Point mutations in an antibody Fv modelled against a Marchantia leucine-rich repeat protein

The target was the leucine-rich repeat-containing N-terminal plant-type domain-containing protein of Marchantia polymorpha.

Target sequence: MNQAKATWICALLLMWSFTGSATQNQTVGEEEQALLNQKEKLNDYFGNLISWTTAAGLSACQWFHIGCSNGSVTNITLGGRQLSGSLACDLGRLRSLQRLEMQDNSITEEIPWALGMATRLQHVNLSNNWLTGGIPHSLSKLPHLRSIDLSNNNLTGIAPKFRKGVYVNVAGNPLLRSC

Starting Fv, numbered sequentially along each chain: VH: QVQLQQSDAELVKPGASVKISCKASGYTFTNSFFHWAKQKPEQGLEWIGYINLRNGRTKYNEKFKGKATLTADKSSSTAYMQLNSLTSEDSAVYFCKRDMSPHWGQGTTLTVSS VL: DIQMTQSPASLSVSVGETVTITCRASENIYGVLAWYQQKQGKSPQLLVYAASILADGVPSRFSGSGSGTQYSLKINSLQSEDFGSYYCQHMDNSKYTFGGGTRLEIK

Folding the sequences together gives this model.
Amino acid sequence: MNQAKATWICALLLMWSFTGSATQNQTVGEEEQALLNQKEKLNDYFGNLISWTTAAGLSACQWFHIGCSNGSVTNITLGGRQLSGSLACDLGRLRSLQRLEMQDNSITEEIPWALGMATRLQHVNLSNNWLTGGIPHSLSKLPHLRSIDLSNNNLTGIAPKFRKGVYVNVAGNPLLRSC
Amino acid sequence: QVQLQQSDAELVKPGASVKISCKASGYTFTNSFFHWAKQKPEQGLEWIGYINLRNGRTKYNEKFKGKATLTADKSSSTAYMQLNSLTSEDSAVYFCKRDMSPHWGQGTTLTVSS
Amino acid sequence: DIQMTQSPASLSVSVGETVTITCRASENIYGVLAWYQQKQGKSPQLLVYAASILADGVPSRFSGSGSGTQYSLKINSLQSEDFGSYYCQHMDNSKYTFGGGTRLEIK
């Protein structure tokens, strides 16, 4: 019940982002807010995300582990950072995001279906965590996806079919079935 | 109350192997990465590597590849480090430490002597 | 790989003095730095993390500061129990990197 409700809330929030704004979109701070919401869902015992702040006018492109192109967030590289907690659906608001690496942490709960709204994603590595639930079908529809590594988690259900040519690793998920 | 209890000091001959243990109590063992470090007398700390207790995945400092092998036993909440082909350079105190926690084991002294 | 250079290697001081230990990173580490105290024959104990946040139970006479590549641990009004060794530490991609250490001795 809580999972289904969280999925609906995440979807509704993302839909408001798509349909609510006028043409003068306030993209200043949008990516920062999405990443700060992600930070809020993480337990960061040793302060690996301390640089993620808007204090003194800092932007996401100046944050540790954030890569940018033309002022837009394209890379998140948080592998092996002693992080626990969960993934935020707000990651789907990062429209220029190409590379998401959060492998080798202790991240729990489901992969948000909203991650599939980050349509520029090329590389996803969420391996070696504690992720649960199914693999969202929205990830299989990512038009630019080149690799996805979800190995060594607690994923369940039936793995969706990915486009030809995508490197897919879902090994080490005992309850996950392929079609 | 979290405790990491390491095995007793070892005195071994050159060329032998030794296996050092680190037992966790008062904590969910499978939720953490365990790190190992070496400290020679009067010297600094040197990271050896880690083991992911959930799936057995390891990462090693290049200096220790082939020297150290990290394993774990989930049922006994124990991490292990085996050191092979021992020489006097391996004489040190070895510590275990959990991820996402300030707690270190008490250390295991290894003496390699002919 | 990131390298940590710690200074001084040793320091002789008296109780009541103020001590500063420094750690320089080979590149910007964005405040991701911890300080440990190690007494002889004991395991390391966390003092400071995220460059400036005191760990639970650490006396307020300890403070950490710094940014970019330069970091410091300061001990005001040194107490007799503060003698021992001190290490800075950075973690990147689950790899621990330690400074060379500073031995703090009674003058």

All structures and effects on binding were computed, and none was measured.

Introduced into the starting Fv, mutation of light-chain serine 94 to asparagine produced a predicted gain in binding. In CDR-L3, the serine had rested against target Gly80 and hydrogen-bonded to its backbone through both main chain and side chain. Asparagine kept the packing and main-chain bond, while its side chain bonded instead to the backbone of target Asp104, perhaps a better match for the longer amide. Packing also shifted elsewhere: light-chain Leu46, Ile53 and Met91 met target Tyr45, Ile50 and Phe46, respectively, while light-chain Tyr30, Tyr49 and Asp92 stopped packing against target Ser51, Phe46 and Arg81. This design became the reference.

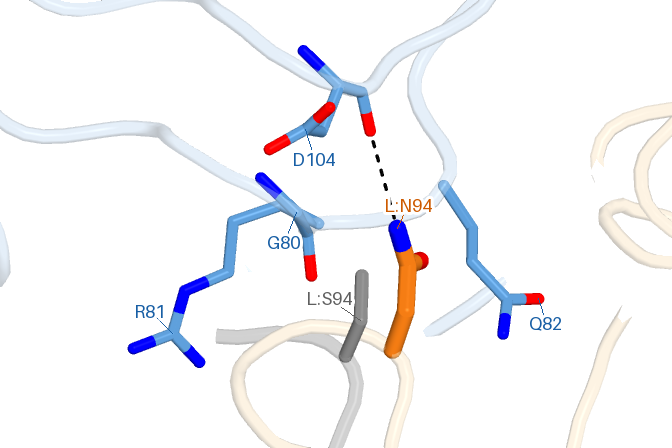
Light-chain serine 94 to asparagine beside target Gly80, Arg81, Gln82 and Asp104, with the old side chain gray, the new one orange and target residues blue. Dashes in these pictures mark polar contacts in a single prediction; only those that persist from model to model count as bonds in the text.

When light-chain asparagine 93 was mutated to leucine, the Fv was predicted to bind far worse. This CDR-L3 asparagine had shared a main-chain hydrogen bond with target Gly80, and the mutant could not be placed reliably on the target. Since leucine has the same backbone groups, the cause may have been a change in loop shape. The reference was kept.

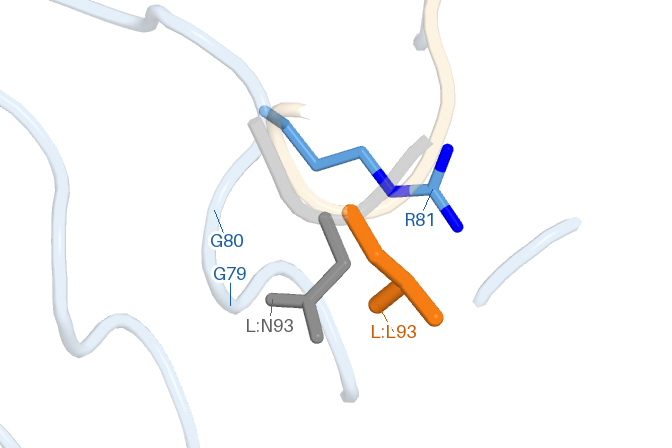
Light-chain asparagine 93 to leucine, with target Gly79, Gly80 and Arg81.

Checked in silico, heavy-chain serine 101 to aspartate looked like a large downgrade and was discarded. The serine, in CDR-H3, had only grazed target Tyr45, yet the mutant gave no dependable complex. So slight a contact did not explain the loss.

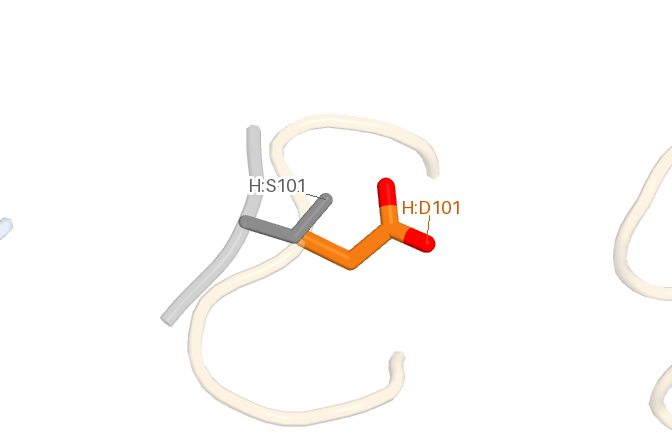
Heavy-chain serine 101 to aspartate, with no target residue near enough to be drawn.

With heavy-chain phenylalanine 33 mutated to tryptophan, the target was expected to be held about equally tightly. The CDR-H1 phenylalanine had lain against target Asp104, and the larger indole also reached target Asn128. However, heavy-chain Arg54 lost its hydrogen bond to target Asn154, which may have offset the added packing. Phenylalanine was retained.

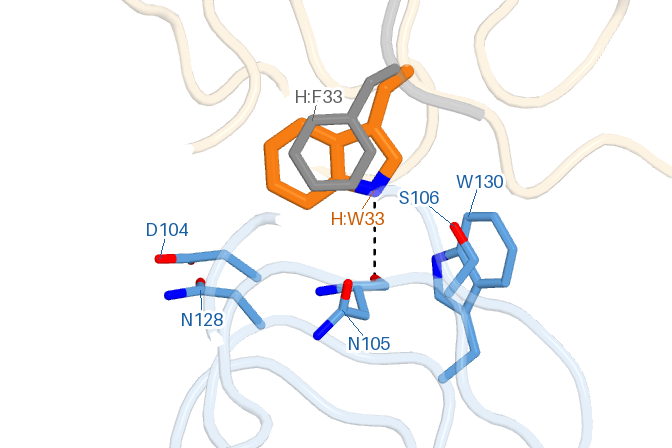
Heavy-chain phenylalanine 33 to tryptophan, with target Asp104, Asn105, Ser106, Asn128 and Trp130.

Introduced into the reference, light-chain glycine 31 to phenylalanine produced essentially no change in predicted binding. The CDR-L1 glycine had scarcely reached target Phe46. The new ring settled against target Ile50, but light-chain Ile53 lost that same partner, and light-chain Tyr96 lost its packing with target Phe46 and Gln82. The design appeared to trade existing contacts for a new one and was not carried forward.

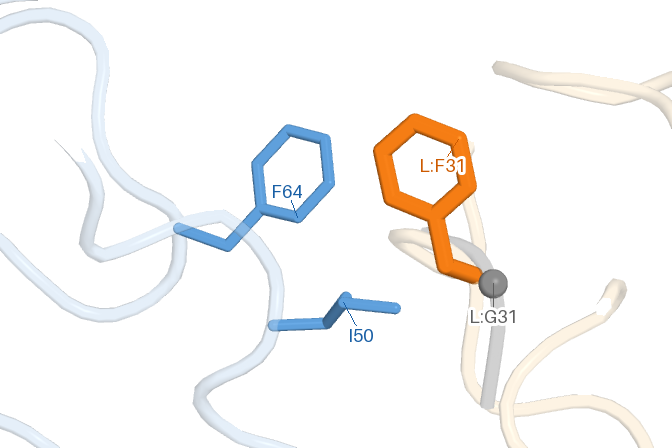
Light-chain glycine 31 to phenylalanine, with target Ile50 and Phe64.

When light-chain tyrosine 96 was mutated to tryptophan, the Fv was predicted to bind worse. The CDR-L3 tyrosine had packed against target Phe46 and Gln82 and hydrogen-bonded to the latter, whereas tryptophan only brushed Gln82. Heavy-chain Met100 also lost its backbone hydrogen bond to target Gln82 and its packing with target Ser106. A bulkier ring without the hydroxyl probably disturbed the way both chains met this glutamine. The reference stood.

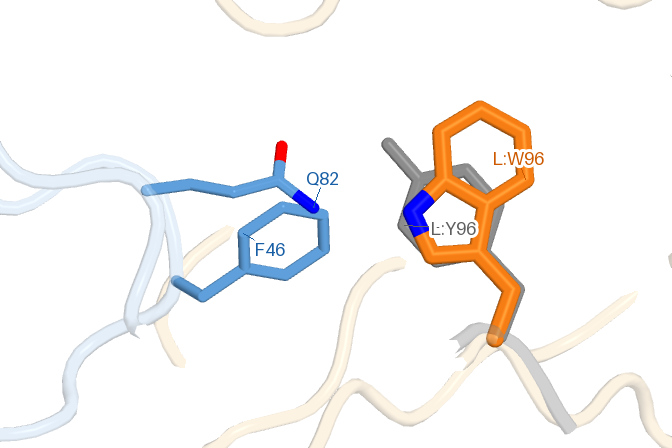
Light-chain tyrosine 96 to tryptophan, with target Phe46 and Gln82.

Evaluated computationally, light-chain tyrosine 30 to aspartate looked like a downgrade and was set aside. Both residues at this CDR-L1 position contacted target Phe64, but a small carboxylate was presumably a poorer partner for a phenyl ring than another aromatic ring had been. Light-chain Tyr96 also ceased to pack against target Phe46 and Gln82.

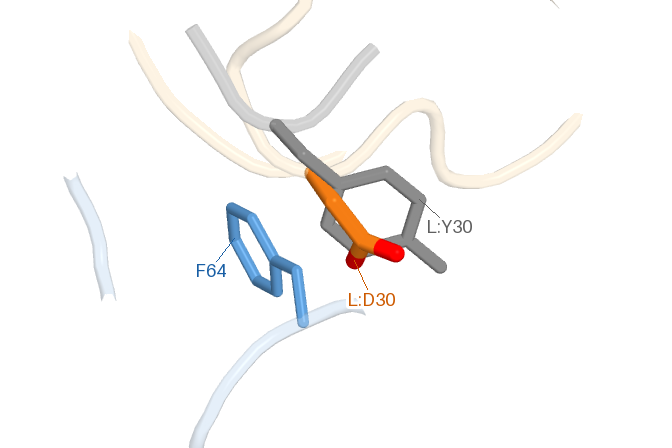
Light-chain tyrosine 30 to aspartate, with target Phe64.

With light-chain asparagine 94 mutated to lysine, the target was expected to be held far more weakly. Asparagine had bonded to the target backbone at Gly80 and Asp104, and no credible binding mode emerged for lysine. A long, charged side chain may not have fitted so close to the target's main chain. Asparagine stayed.

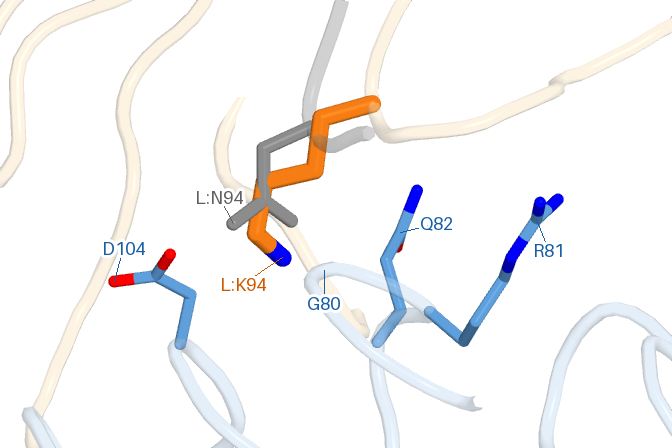
Light-chain asparagine 94 to lysine, with target Gly80, Arg81, Gln82 and Asp104.

Placed in the reference, light-chain tyrosine 96 to glutamate produced a large predicted loss in binding and was rejected. The position of the Fv became uncertain, so new contacts could not be read. Glutamate can accept hydrogen bonds, but it likely could not replace the ring against target Phe46 and Gln82, and burying its charge would be costly.

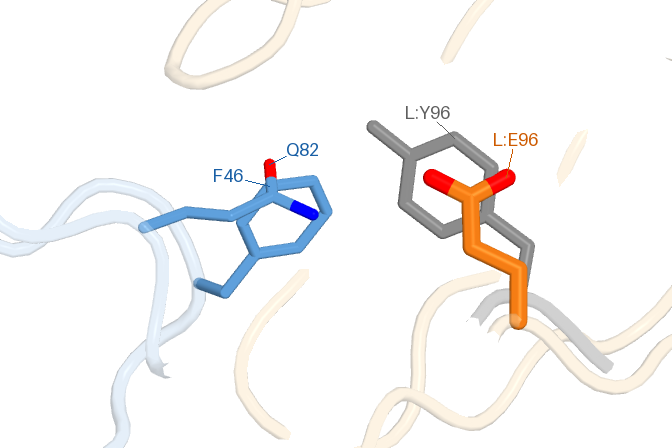
Light-chain tyrosine 96 to glutamate, with target Phe46 and Gln82.

When light-chain tyrosine 96 was mutated to serine, modelled binding was far worse, and no trustworthy complex was obtained. Serine retained a hydroxyl but was probably too short to deliver it to target Gln82 or to cover target Phe46. The reference was unchanged.

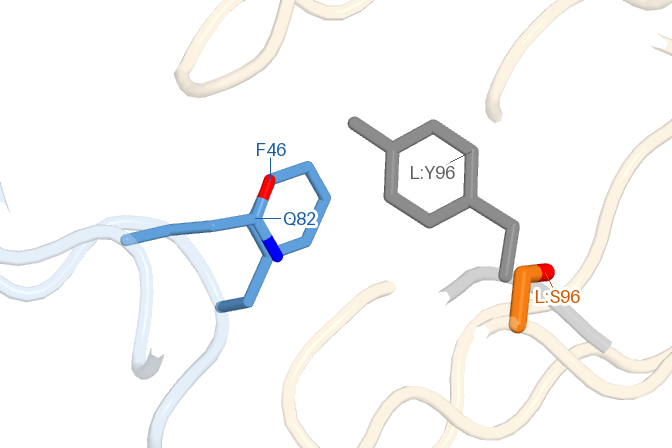
Light-chain tyrosine 96 to serine, with target Phe46 and Gln82.

Checked in silico, light-chain asparagine 94 to glutamine looked like a severe downgrade and was dropped. The mutant had no well-defined placement, although it differed by only a methylene group. This suggested that the fit near target Gly80 and Asp104 depended on side-chain length, and that an amide alone was insufficient.

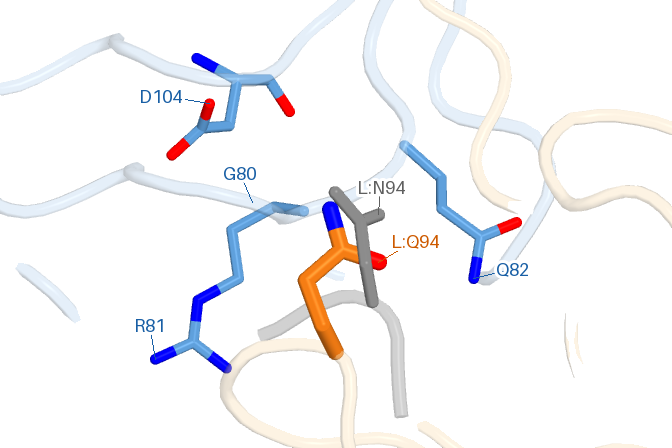
Light-chain asparagine 94 to glutamine, with target Gly80, Arg81, Gln82 and Asp104.

With light-chain tyrosine 96 mutated to arginine, the predicted hold on the target was far weaker, and the complex could not be modelled with confidence. Tyrosine was kept. As neither charge, a small hydroxyl residue nor a larger ring had matched it, target Phe46 and Gln82 seemed to favor its particular combination of ring size and hydroxyl position.

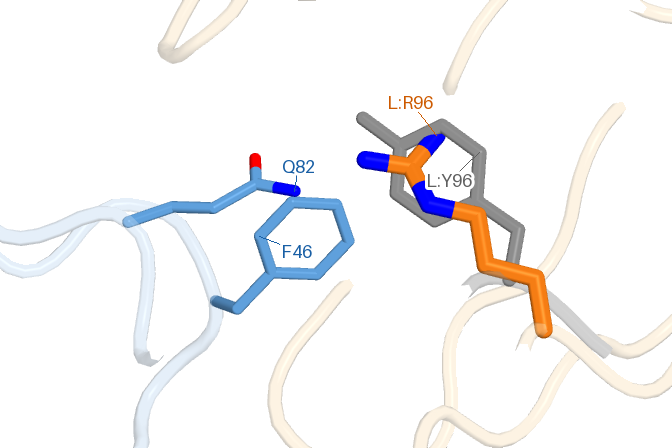
Light-chain tyrosine 96 to arginine, laid onto the reference pose, with target Phe46 and Gln82.

Introduced into the reference, light-chain methionine 91 to proline produced a large predicted gain in binding. The CDR-L3 methionine had touched target Phe46, Arg81 and Gln82, of which proline kept only Phe46. Light-chain Tyr30, Val32 and Leu46 gained packing with target Ser51, Gly47 and Phe46, respectively. Meanwhile, heavy-chain Arg54 lost its hydrogen bond to target Asn154, heavy-chain Met100 left target Ser84, and light-chain Ile53 left target Ile50. These exchanges did not by themselves explain the size of the gain. Proline restricts the backbone, and it may have held CDR-L3 in a shape that seated the light chain better. This design, which also carried light-chain Asn94, became the reference.

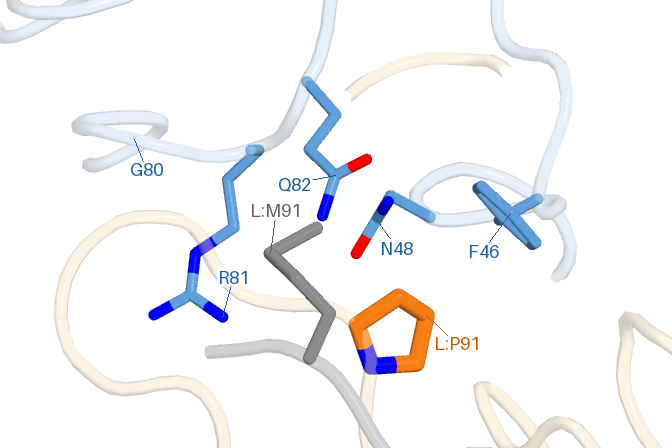
Light-chain methionine 91 to proline, with target Phe46, Asn48, Gly80, Arg81 and Gln82.

When heavy-chain serine 101 was mutated to arginine, the Fv was predicted to bind worse than the new reference. Serine had made only a glancing contact with target Phe46, and arginine lay against target Tyr45. However, heavy-chain Met100 lost its packing with target Ser106, as did light-chain Val32 and Leu46 with target Gly47 and Phe46. The large side chain apparently unsettled the surrounding interface, and serine was retained.

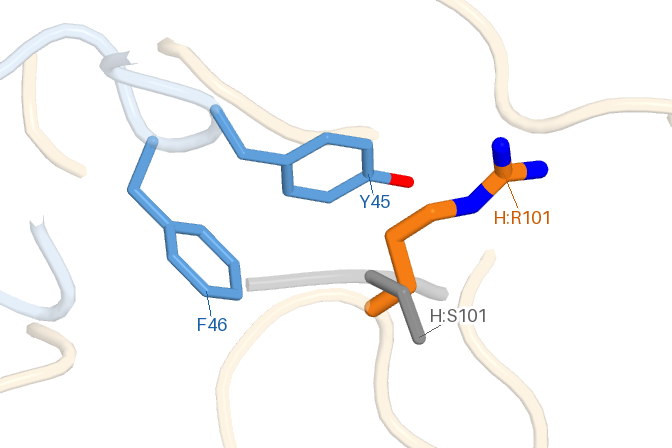
Heavy-chain serine 101 to arginine, with target Tyr45 and Phe46.

Assessed computationally, heavy-chain aspartate 99 to tyrosine looked like a major downgrade and was not adopted. The CDR-H3 aspartate had sat against target Gln82, and the mutant yielded no reliable arrangement. The ring may have been too large for the space around that glutamine, or the carboxylate itself may have mattered.

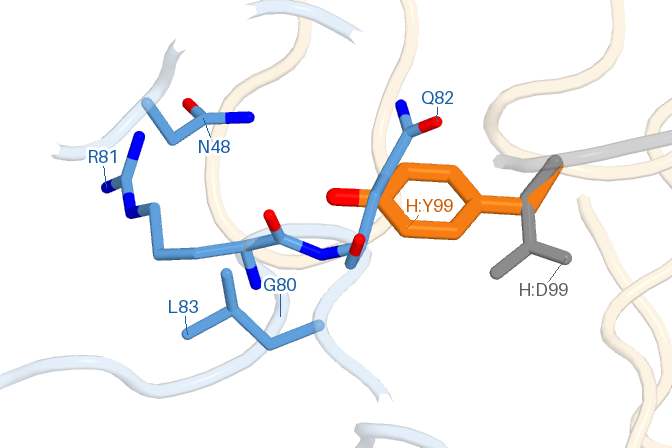
Heavy-chain aspartate 99 to tyrosine, laid onto the reference pose, with target Asn48, Gly80, Arg81, Gln82 and Leu83.

With light-chain glycine 31 mutated to tyrosine, the target was expected to be held more weakly. Tyrosine packed against target Ile50, which glycine had only skimmed, but heavy-chain Arg54 lost its hydrogen bond to the backbone of target Asn129. As with phenylalanine in the earlier reference, reaching Ile50 came with losses elsewhere and no predicted benefit. Glycine was kept.

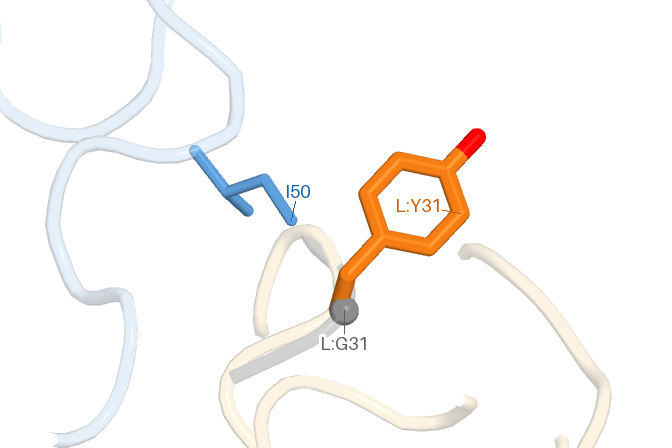
Light-chain glycine 31 to tyrosine, with target Ile50.

Placed in the reference, heavy-chain aspartate 99 to isoleucine produced a large loss in computed binding and was discarded. Where aspartate had packed against target Gln82, isoleucine left the complex too uncertain to interpret. Together with the tyrosine result, this suggested a preference for a compact, polar side chain.

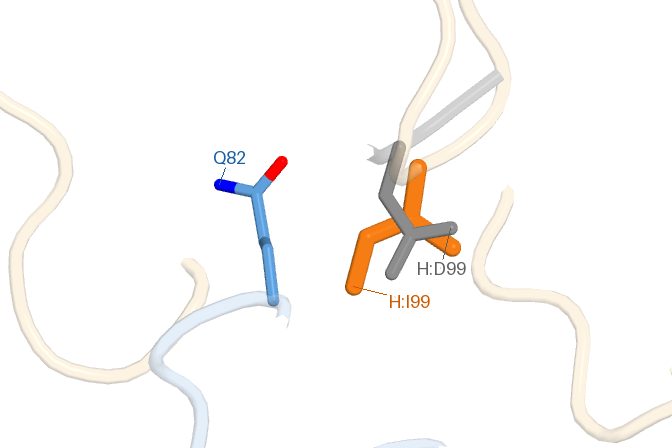
Heavy-chain aspartate 99 to isoleucine, with target Gln82.

The best design overall combined light-chain serine 94 to asparagine with light-chain methionine 91 to proline. It was predicted to bind far better than the starting Fv, with a confidently modelled interface.

Final sequences: VH: QVQLQQSDAELVKPGASVKISCKASGYTFTNSFFHWAKQKPEQGLEWIGYINLRNGRTKYNEKFKGKATLTADKSSSTAYMQLNSLTSEDSAVYFCKRDMSPHWGQGTTLTVSS VL: DIQMTQSPASLSVSVGETVTITCRASENIYGVLAWYQQKQGKSPQLLVYAASILADGVPSRFSGSGSGTQYSLKINSLQSEDFGSYYCQHPDNNKYTFGGGTRLEIK

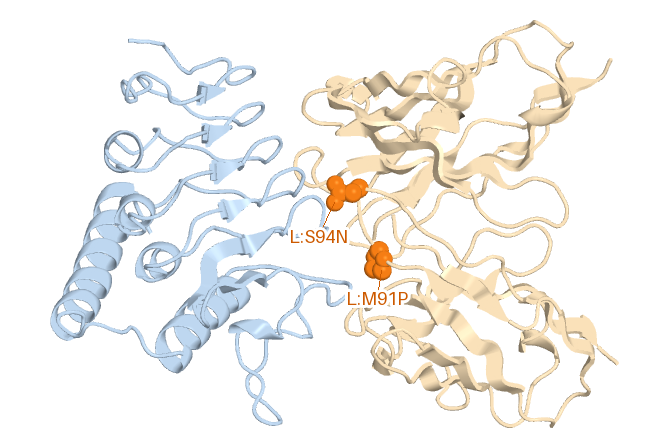
The whole final complex, with the target pale blue, the Fv pale orange and side chains that differ from the start as orange spheres.

Overall, the predictions favored a CDR-L3 fitted closely to the target loop from Gly79 to Gln82. In the light chain, this meant proline at 91 against target Phe46 and short amides at 93 and 94, which in the final model bonded to the backbone of target Gly80 (through the main chain) and Gly79, respectively. They also favored light-chain Tyr30 against target Phe64, compact heavy-chain Asp99 against target Gln82, and small, neutral heavy-chain Ser101. Tyrosine was preferred at light-chain 96, although it was varied only before the proline was introduced and was not among the final model's main contacts.

Other modelled contacts were never tested by mutation, including light-chain His90 and Asp92 with target Arg81, heavy-chain Met100 with target Gln82, and heavy-chain Arg54 and Asn55 with target Asn128 to Trp130. The predictions argued against leucine at light-chain 93, longer side chains at light-chain 94, bulky or hydrophobic ones at heavy-chain 99, aspartate at light-chain 30, and charge at light-chain 96 or heavy-chain 101. Extra aromatic bulk at light-chain 31 or heavy-chain 33 added local packing without improving predicted binding.